Side-chain swaps in a minibinder against a Neisseriales acyl-CoA thioesterase

The target was an acyl-CoA thioesterase from Neisseriales.

Target sequence: MAMHSKKLLHSHEFAIRWGDLDAYNHLNNTAYFLYVQEARFELMRHYNLAYDGKAQSAPILLHTSFSFKKQVNYPETILIETYLVKVERKKVFLEHVVKSATHPDLIYGLCEALVMWYDFERNVTVNPPEEIYHL

Starting minibinder: SDDDDDDKVTMDMVMRKDGTVDATLKRSDGSEDTFSFKAKNLDELYKEMAYFLSSSFGFGSPFFSLSLYSFFDDDGNFHIYVVVERKN

Here is the predicted structure of the unmutated complex.
């Protein structure tokens, strides 16, 4: 029941970089990970929650899984939509949809992510910023 | 079965507090590659991870999935376990 209540938090477009292709003009599967990681950074920036490298705690990616649906060919602009699935105490569950920005019915991949915040000085996980609970 | 699971790659990485990283990539045929480097932060770690995976095992097919698990241990070392496998 909770899964169908997910909320779109943010979307961001990325022009695919030529250097992220394999020899067959396909976006490398590991590059998807990096584009989705950048999408999470842009989401945090949008809500004024971005880690600046000096904060005591930062978000960490405890788990992610990526299901590839279709190959991405250069040139292309992708749109990455990020949904909030749920927040359980310290755990923030996200889903990402990677699709063509120019052909919105074309889904390239689906991603699940589990994020928590880690305090580097105390060496423990901590609650996310309070703003996360109000999204 | 072995016949249906042509390729499966796992990778274990450990980043220490001083930024030293050791990684071991294992293939379904039992072969291993090891790699060591330094990373200043998690962003660099993830970028090197992606480079190591793509350079050590050529895949870009929609028939693969990627799963990643990570955690900090009690000493503050950061552990990553990655599974890349063919889905049928």
């Amino acid at each position: 029941m909770a899964m169908h209540s997910k909320k779109l938090l943010h979307s961001h477009e990325f022009a695919i970089r030529w250097g992220d292709l394999d020899a067959y003009n396909h976006l490398n599967n590991t590059a998807y990970f990096l584009y989705v990681q950048e999408a999470r950074f842009e989401l945090m920036r949008h809500y004024n929650l971005a880690y600046d490298g000096k904060a005591q705690s930062a978000p960490i990616l405890l788990h992610t899984s990526f299901s590839f649906k279709k190959q991405v060919n250069y040139p292309e602009t992708i749109l990455i939509e990020t949904y909030l699935v749920k927040v359980e105490r310290k755990k923030v569950f996200l889903e990402h949809v990677v699709k063509s920005a120019t052909h919105p019915d074309l889904i390239y991949g689906l991603c699940e992510a589990l994020v928590m915040w880690y305090d580097f000085e105390r060496n423990v996980t901590v609650n996310p910023p309070e703003e996360i609970y109000h999204l | 079965s072995d016949d249906d699971d042509d390729d499966k790659v796992t990778m274990d990485m450990v980043m220490r507090k001083d930024g030293t990283v050791d990684a071991t990539l294992k293939r379904s045929d039992g072969s291993e590659d090891t790699f060591s480097f330094k990373a200043k932060n998690l962003d660099e770690l993830y970028k090197e991870m992606a480079y190591f995976l793509s350079s050590s095992f050529g895949f870009g097919s929609p028939f693969f999935s990627l799963s990643l698990y990570s955690f900090f241990d009690d000493d503050g070392n950061f552990h990553i376990y990655v599974v890349v496998e063919r889905k049928n």

All structures and binding effects described here were computed, and none was measured.

Variant 1. With p.Ser67Asn/p.Leu68Gln, predicted binding was reduced. Both swaps lay in binder strand 4, which paired backbone to backbone with a target strand. Asn67 added a hydrogen bond to target His63, and Gln68 kept the leucine's packing against target Phe33 and Thr64. The contacts did not explain the loss, though burying a polar amide beside an aromatic ring may have been costly.

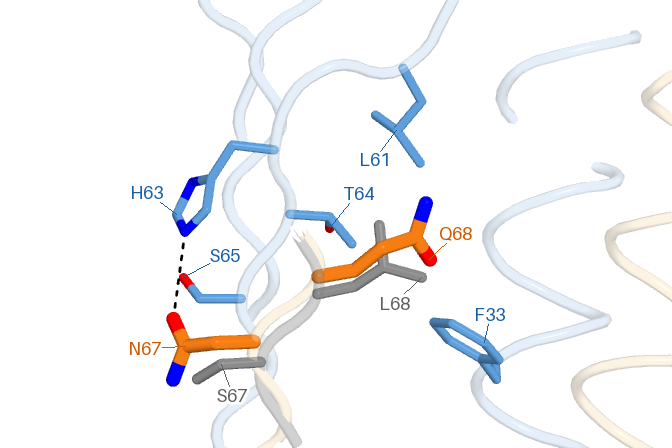
The p.Ser67Asn/p.Leu68Gln swaps near target Phe33, His63 and Thr64, with old side chains in gray, new ones in orange and target residues in blue. These views use one predicted model apiece and draw its polar contacts as dashes; the text counts only contacts that most of the models share.

Variant 2. The pair p.Ala50Val/p.Phe64Gln gave a predicted gain and became the working design. In binder helix 1, Ala50 had touched target Leu34 and made a backbone hydrogen bond to target Thr30. Valine lost that bond but packed against target Thr30, Phe33 and Leu34, plausibly filling this largely nonpolar helical surface better. In strand 4, Gln64 formed a backbone pairing with target Phe68, which the phenylalanine had only grazed. Binder Ser54 also gained a hydrogen bond to target Thr30. Either swap could have driven the gain.

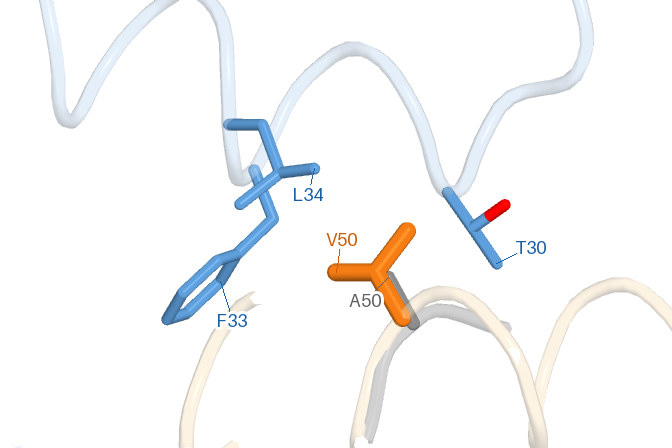
The p.Ala50Val swap beside target Thr30, Phe33 and Leu34.

Variant 3. For p.Val50Met/p.Phe72Arg, the predicted effect was strongly negative. The longer Met50 lost target Leu34, and binder Ser54 lost its bond to target Thr30. Farther along strand 4, Phe72 had rested on target Ile60, Tyr118 and Phe120, of which arginine retained only Tyr118. A charge probably suited that hydrophobic patch poorly, although the helix swap may have shared the blame.

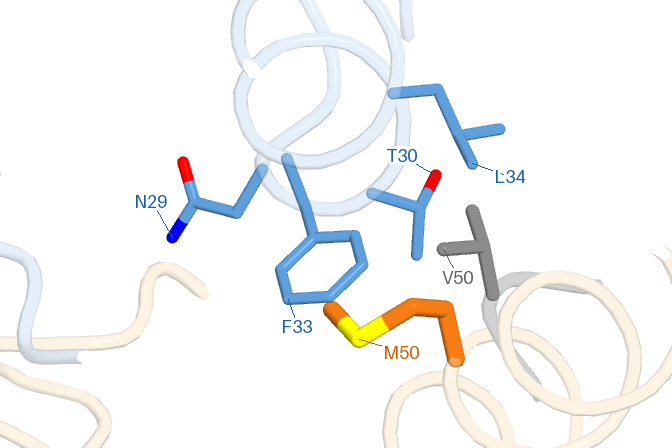
The p.Val50Met swap near target Thr30, Phe33 and Leu34.

Variant 4. A large predicted loss followed p.Tyr46Thr/p.Gly60Asp. In helix 1, Tyr46 had spanned target Phe33 and Gln37, while the shorter threonine reached only Phe33. Binder Lys47 also came away from target Leu34. Binder loop position 60 made only glancing contact before and after, so reduced helix packing was the more visible explanation, but the new charge or lost glycine flexibility could also have mattered.

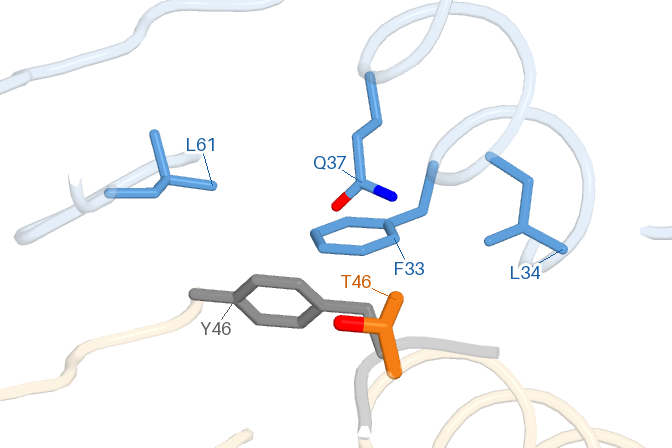
The p.Tyr46Thr swap near target Phe33, Leu34 and Gln37.

Variant 5. Predicted binding fell sharply with p.Val50Phe/p.Leu66Asn. The bulky Phe50 lost target Thr30, and binder Tyr46 and Met49 both lost target Phe33, suggesting that the ring crowded the helix contact. In strand 4, Leu66 had packed against target Phe66 and Phe68. Asparagine preserved the backbone pairing but traded packing on target Phe66 for Phe33, leaving a polar group among aromatic rings.

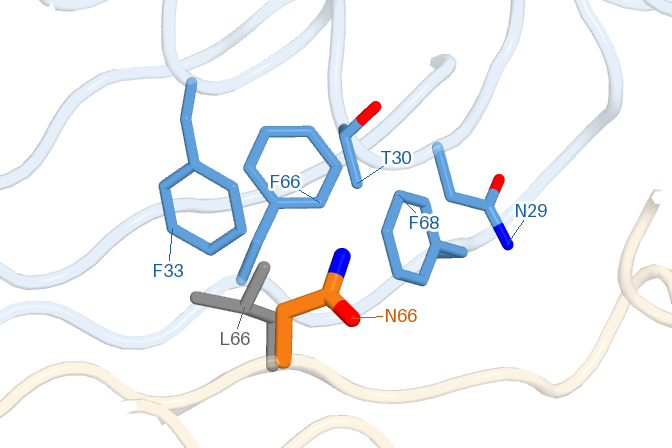
The p.Leu66Asn swap among target Phe33, Phe66 and Phe68.

Variant 6. The combination p.Phe59Leu/p.Leu66Lys greatly reduced predicted binding. Binder Phe59, in a loop, had lain against target Ala23 and Tyr24. The variant could not be placed reliably on the target, so its new contacts were unknown. One likely cause was the cost of bringing a charged lysine against target Phe66 and Phe68.

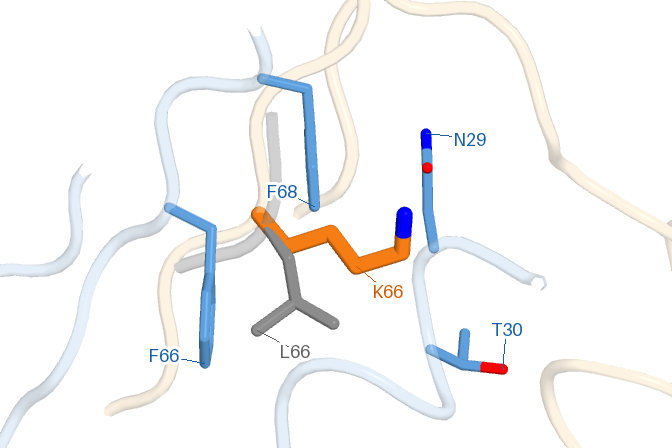
The p.Leu66Lys swap near target Phe66 and Phe68.

Variant 7. With p.Lys47Met/p.Phe72Val, predicted binding was essentially unchanged, and the swaps were not retained. Met47 in helix 1 only brushed target Leu34, where lysine had packed. Val72 kept target Tyr118 but gave up Ile60 and Phe120. Binder Phe78 picked up the contact with target Ile60, which may have compensated for the smaller side chain.

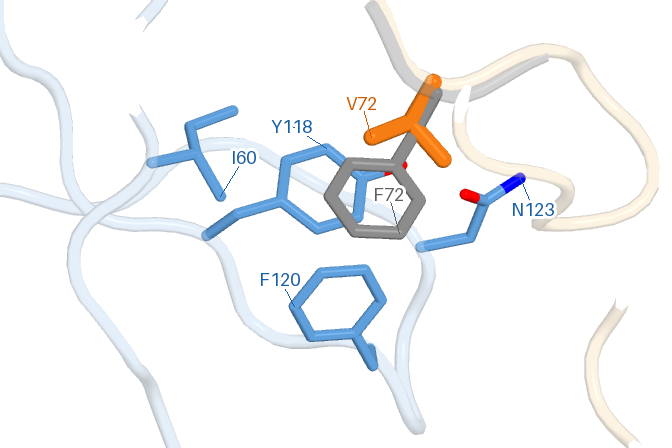
The p.Phe72Val swap beside target Ile60, Tyr118 and Phe120.

Variant 8. The predicted effect of p.Met49Phe/p.Phe72Leu was negative. In helix 1, Phe49 packed against target Phe33 as methionine had, adding no new partner. Leu72, like valine, held only target Tyr118, but this time no other binder residue took over target Ile60. That difference, or the stiffer ring at binder position 49, could have accounted for the loss.

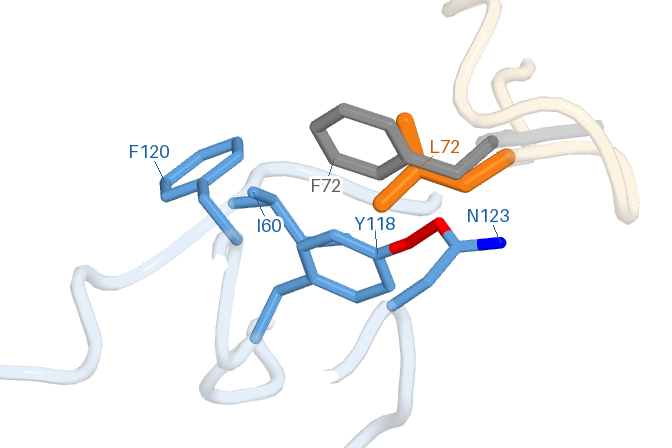
The p.Phe72Leu swap beside target Ile60, Tyr118 and Phe120.

Variant 9. The swaps p.Leu66Val/p.Phe72Ala produced a large predicted loss. Val66 kept the leucine's partners, while Ala72 touched only target Tyr118. Binder Phe78 and Leu42 took up target Ile60 and Phe120, respectively, so covering that patch was evidently not sufficient. Binder Gln64 lost its backbone pairing with target Phe68, and binder Lys47 lost target Leu34. Shrinking both side chains may have loosened the strand's fit.

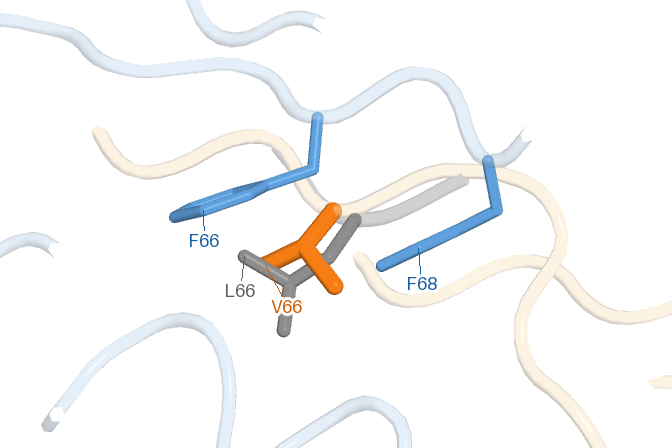
The p.Leu66Val swap against target Phe66 and Phe68.

Variant 10. Predicted binding stayed about level with p.Phe59Leu/p.Leu66Phe, and the working design stood. Leu59 kept target Ala23 but lost Tyr24. The new phenylalanine at binder position 66 preserved the backbone pairing and packed against target Phe33, Phe66 and Phe68, a natural setting for another ring. Because variant 6 also carried Leu59, the comparison pointed to its lysine as the source of that large predicted loss.

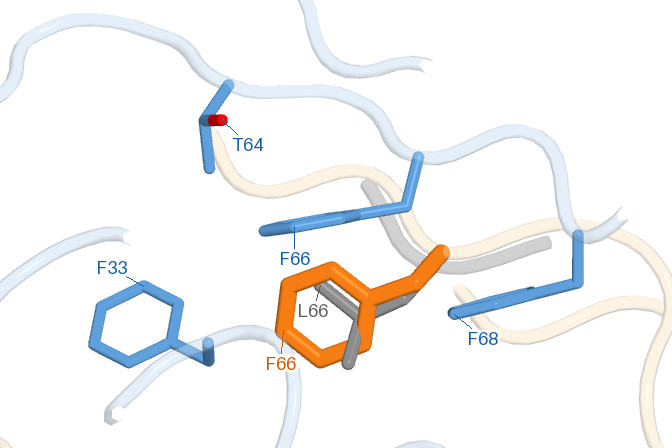
The p.Leu66Phe swap among target Phe33, Phe66 and Phe68.

Variant 11. For p.Ser65Gln/p.Leu66Arg, predicted binding was severely reduced. Ser65 in strand 4 had made only slight contact with target Phe66 and Phe68, and the variant yielded no dependable bound arrangement from which to read new contacts. The result echoed that of lysine, suggesting that this aromatic site rejected positive charge, although Gln65 was not tested separately.

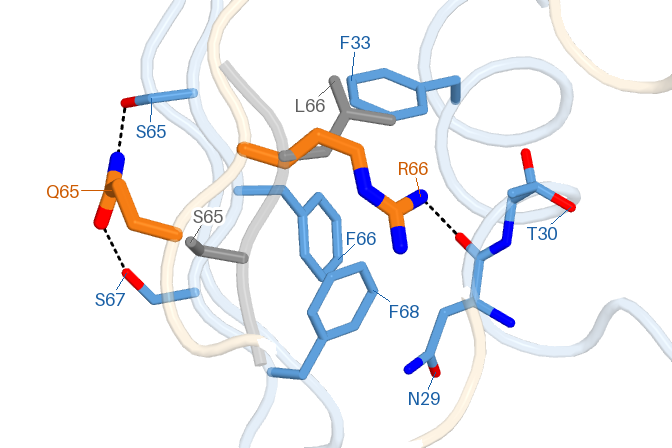
The p.Ser65Gln/p.Leu66Arg swaps near target Phe66, Ser67 and Phe68.

Variant 12. A predicted loss came with p.Tyr46Trp/p.Leu68Ala. Trp46 packed against target Leu61 in place of Phe33 and Gln37. Ala68 kept the backbone pairing with target Thr64 but lost the leucine's packing on target Phe33 and Thr64, along with a backbone hydrogen bond to target His63. Both swaps thus withdrew from target Phe33, probably leaving it poorly covered despite new contacts from binder Leu42 to target Ile60 and Phe120.

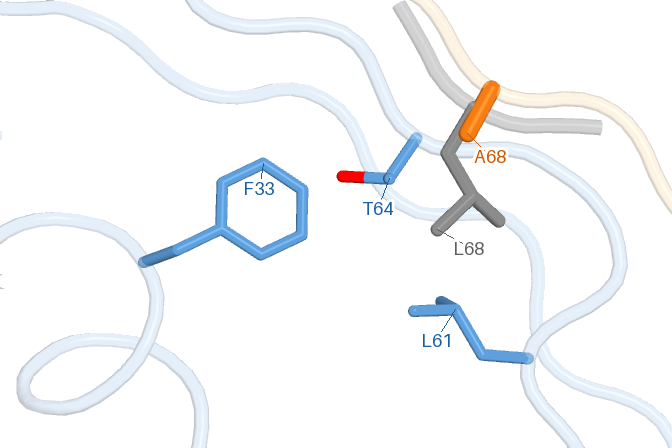
The p.Leu68Ala swap near target Phe33, Leu61 and Thr64.

Variant 13. With p.Phe63Met/p.Leu66Asn, the predicted effect was heavily negative. Met63, in the loop before strand 4, kept the packing against target Asn29, Thr30 and Phe68 but lost a backbone hydrogen bond to Asn29. Asn66 again stayed paired with the target strand while losing its packing on target Phe66. Large predicted losses alongside different partner swaps made the asparagine the likely common cause.

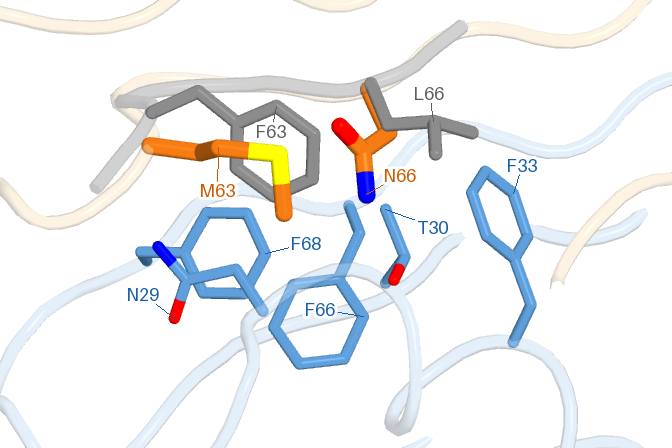
The p.Phe63Met/p.Leu66Asn swaps near target Asn29, Thr30, Phe66 and Phe68.

Variant 14. Predicted binding was improved by p.Gly60His/p.Leu68Tyr, which became the working design, keeping Val50 and Gln64. Tyr68 retained the leucine's packing on target Phe33 and Thr64, extended it across target Leu61, Leu62 and His63, and hydrogen bonded to the Leu61 backbone. Binder Ser70 gained a bond to the backbone of target Leu62. A ring tipped with a hydroxyl seemed well suited to a site offering both nonpolar surface and backbone polar groups. His60 merely skimmed target Asp22, so tyrosine was the likelier contributor, though it was not tested alone.

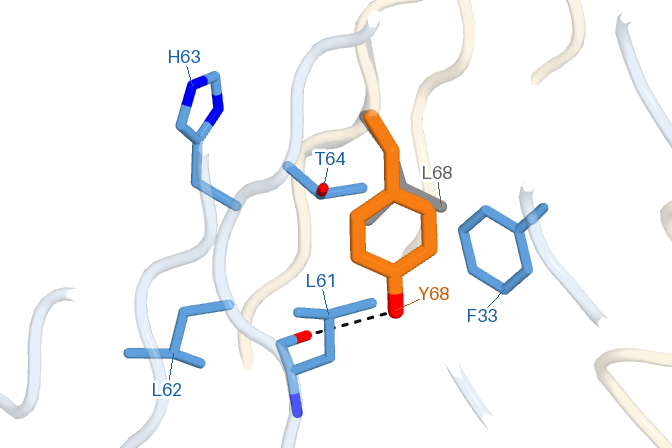
The p.Leu68Tyr swap against target Phe33, Leu61, Leu62, His63 and Thr64.

Variant 15. Against the new working design, p.Tyr46Thr/p.Ser54Asp reduced predicted binding. Thr46 still touched target Phe33 and replaced packing on target Gln37 with a hydrogen bond. Asp54, also in helix 1, kept the serine's bond to target Thr30 and added packing there. However, binder Tyr68 and Ser70 lost their side-chain bonds to the backbone of target Leu61 and Leu62, respectively. The helix swaps may have shifted how the strand sat.

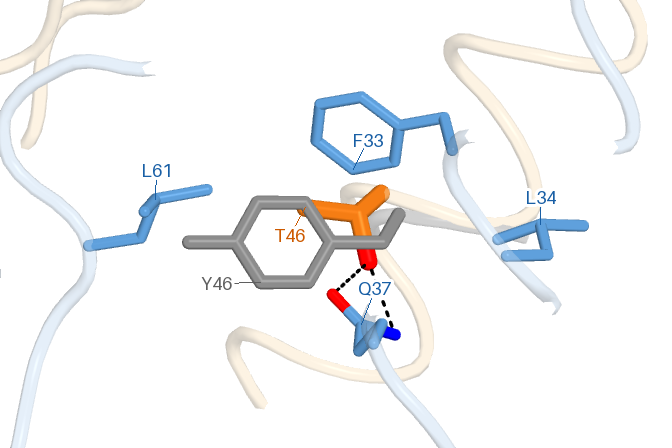
The p.Tyr46Thr swap near target Phe33, Gln37 and Leu61.

Variant 16. The pair p.Val50Ala/p.Ser54Ala led to a predicted loss. Ala50 recovered its original backbone bond to target Thr30 and kept Leu34, but gave up packing on target Thr30 and Phe33. Without a hydroxyl, Ala54 could not maintain the serine's bond to target Thr30. The result was consistent with a benefit from valine, serine or both.

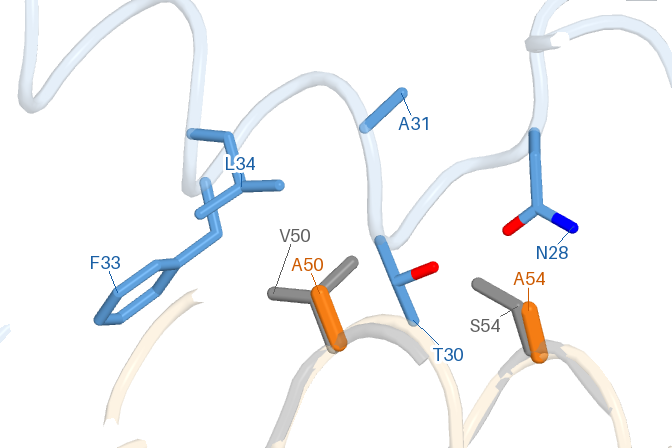
The p.Val50Ala/p.Ser54Ala swaps beside target Thr30, Phe33 and Leu34.

Variant 17. There was no appreciable predicted change with p.Lys47Arg/p.Ser70Ala, and neither swap was kept. Arg47, like methionine earlier, hardly reached target Leu34. In strand 4, Ala70 lost the serine's side-chain bonds to the backbone of target Leu61 and Leu62, but stayed paired with Leu62 and packed against it. Those hydroxyl bonds appeared dispensable, perhaps because the new packing offset them.

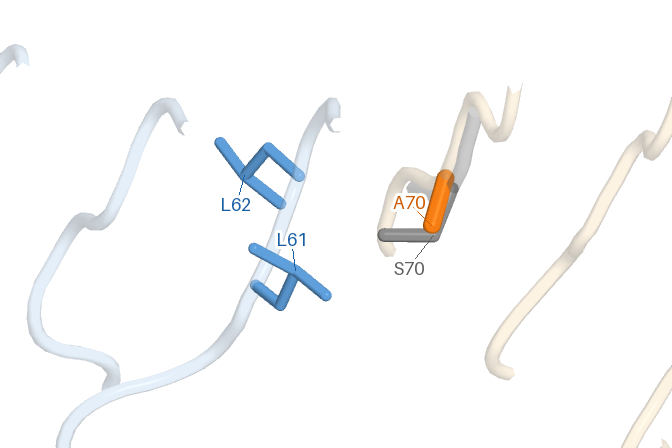
The p.Ser70Ala swap beside target Leu61 and Leu62.

The best design overall was variant 14, carrying p.Ala50Val/p.Gly60His/p.Phe64Gln/p.Leu68Tyr. Its predicted binding was improved over the start, and its interface was modelled with confidence.

Final minibinder: SDDDDDDKVTMDMVMRKDGTVDATLKRSDGSEDTFSFKAKNLDELYKEMVYFLSSSFGFHSPFQSLSYYSFFDDDGNFHIYVVVERKN

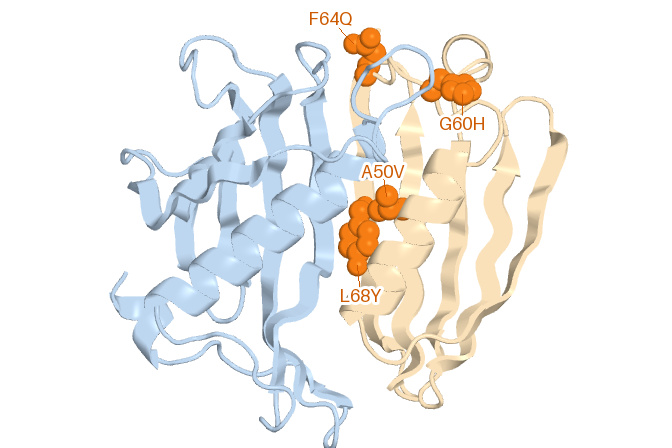
The final complex, with the target in pale blue, the binder in pale orange and side chains that differ from the start as orange spheres.

The predictions favored a binder strand paired with target Leu62, Thr64 and Phe66, with a helix beside it covering target Thr30, Phe33, Leu34 and Gln37. On the strand, they favored leucine or phenylalanine at binder position 66 against the target's aromatic rings, and tyrosine at 68 for both packing and a hydrogen bond. Phenylalanine at 72 covered target Ile60, Tyr118 and Phe120, with valine tolerated in one pairing, while position 70 accepted serine or alanine. On the helix, they favored tyrosine at 46, the compact valine at 50 and serine at 54, whereas position 47 appeared permissive.

The clearest things to avoid were asparagine or a positive charge at binder position 66. Predicted losses also accompanied glutamine or alanine at 68; arginine, leucine or alanine at 72; threonine or tryptophan at 46; and side chains larger or smaller than valine at 50. Because the swaps came in pairs, these individual preferences remained inferences.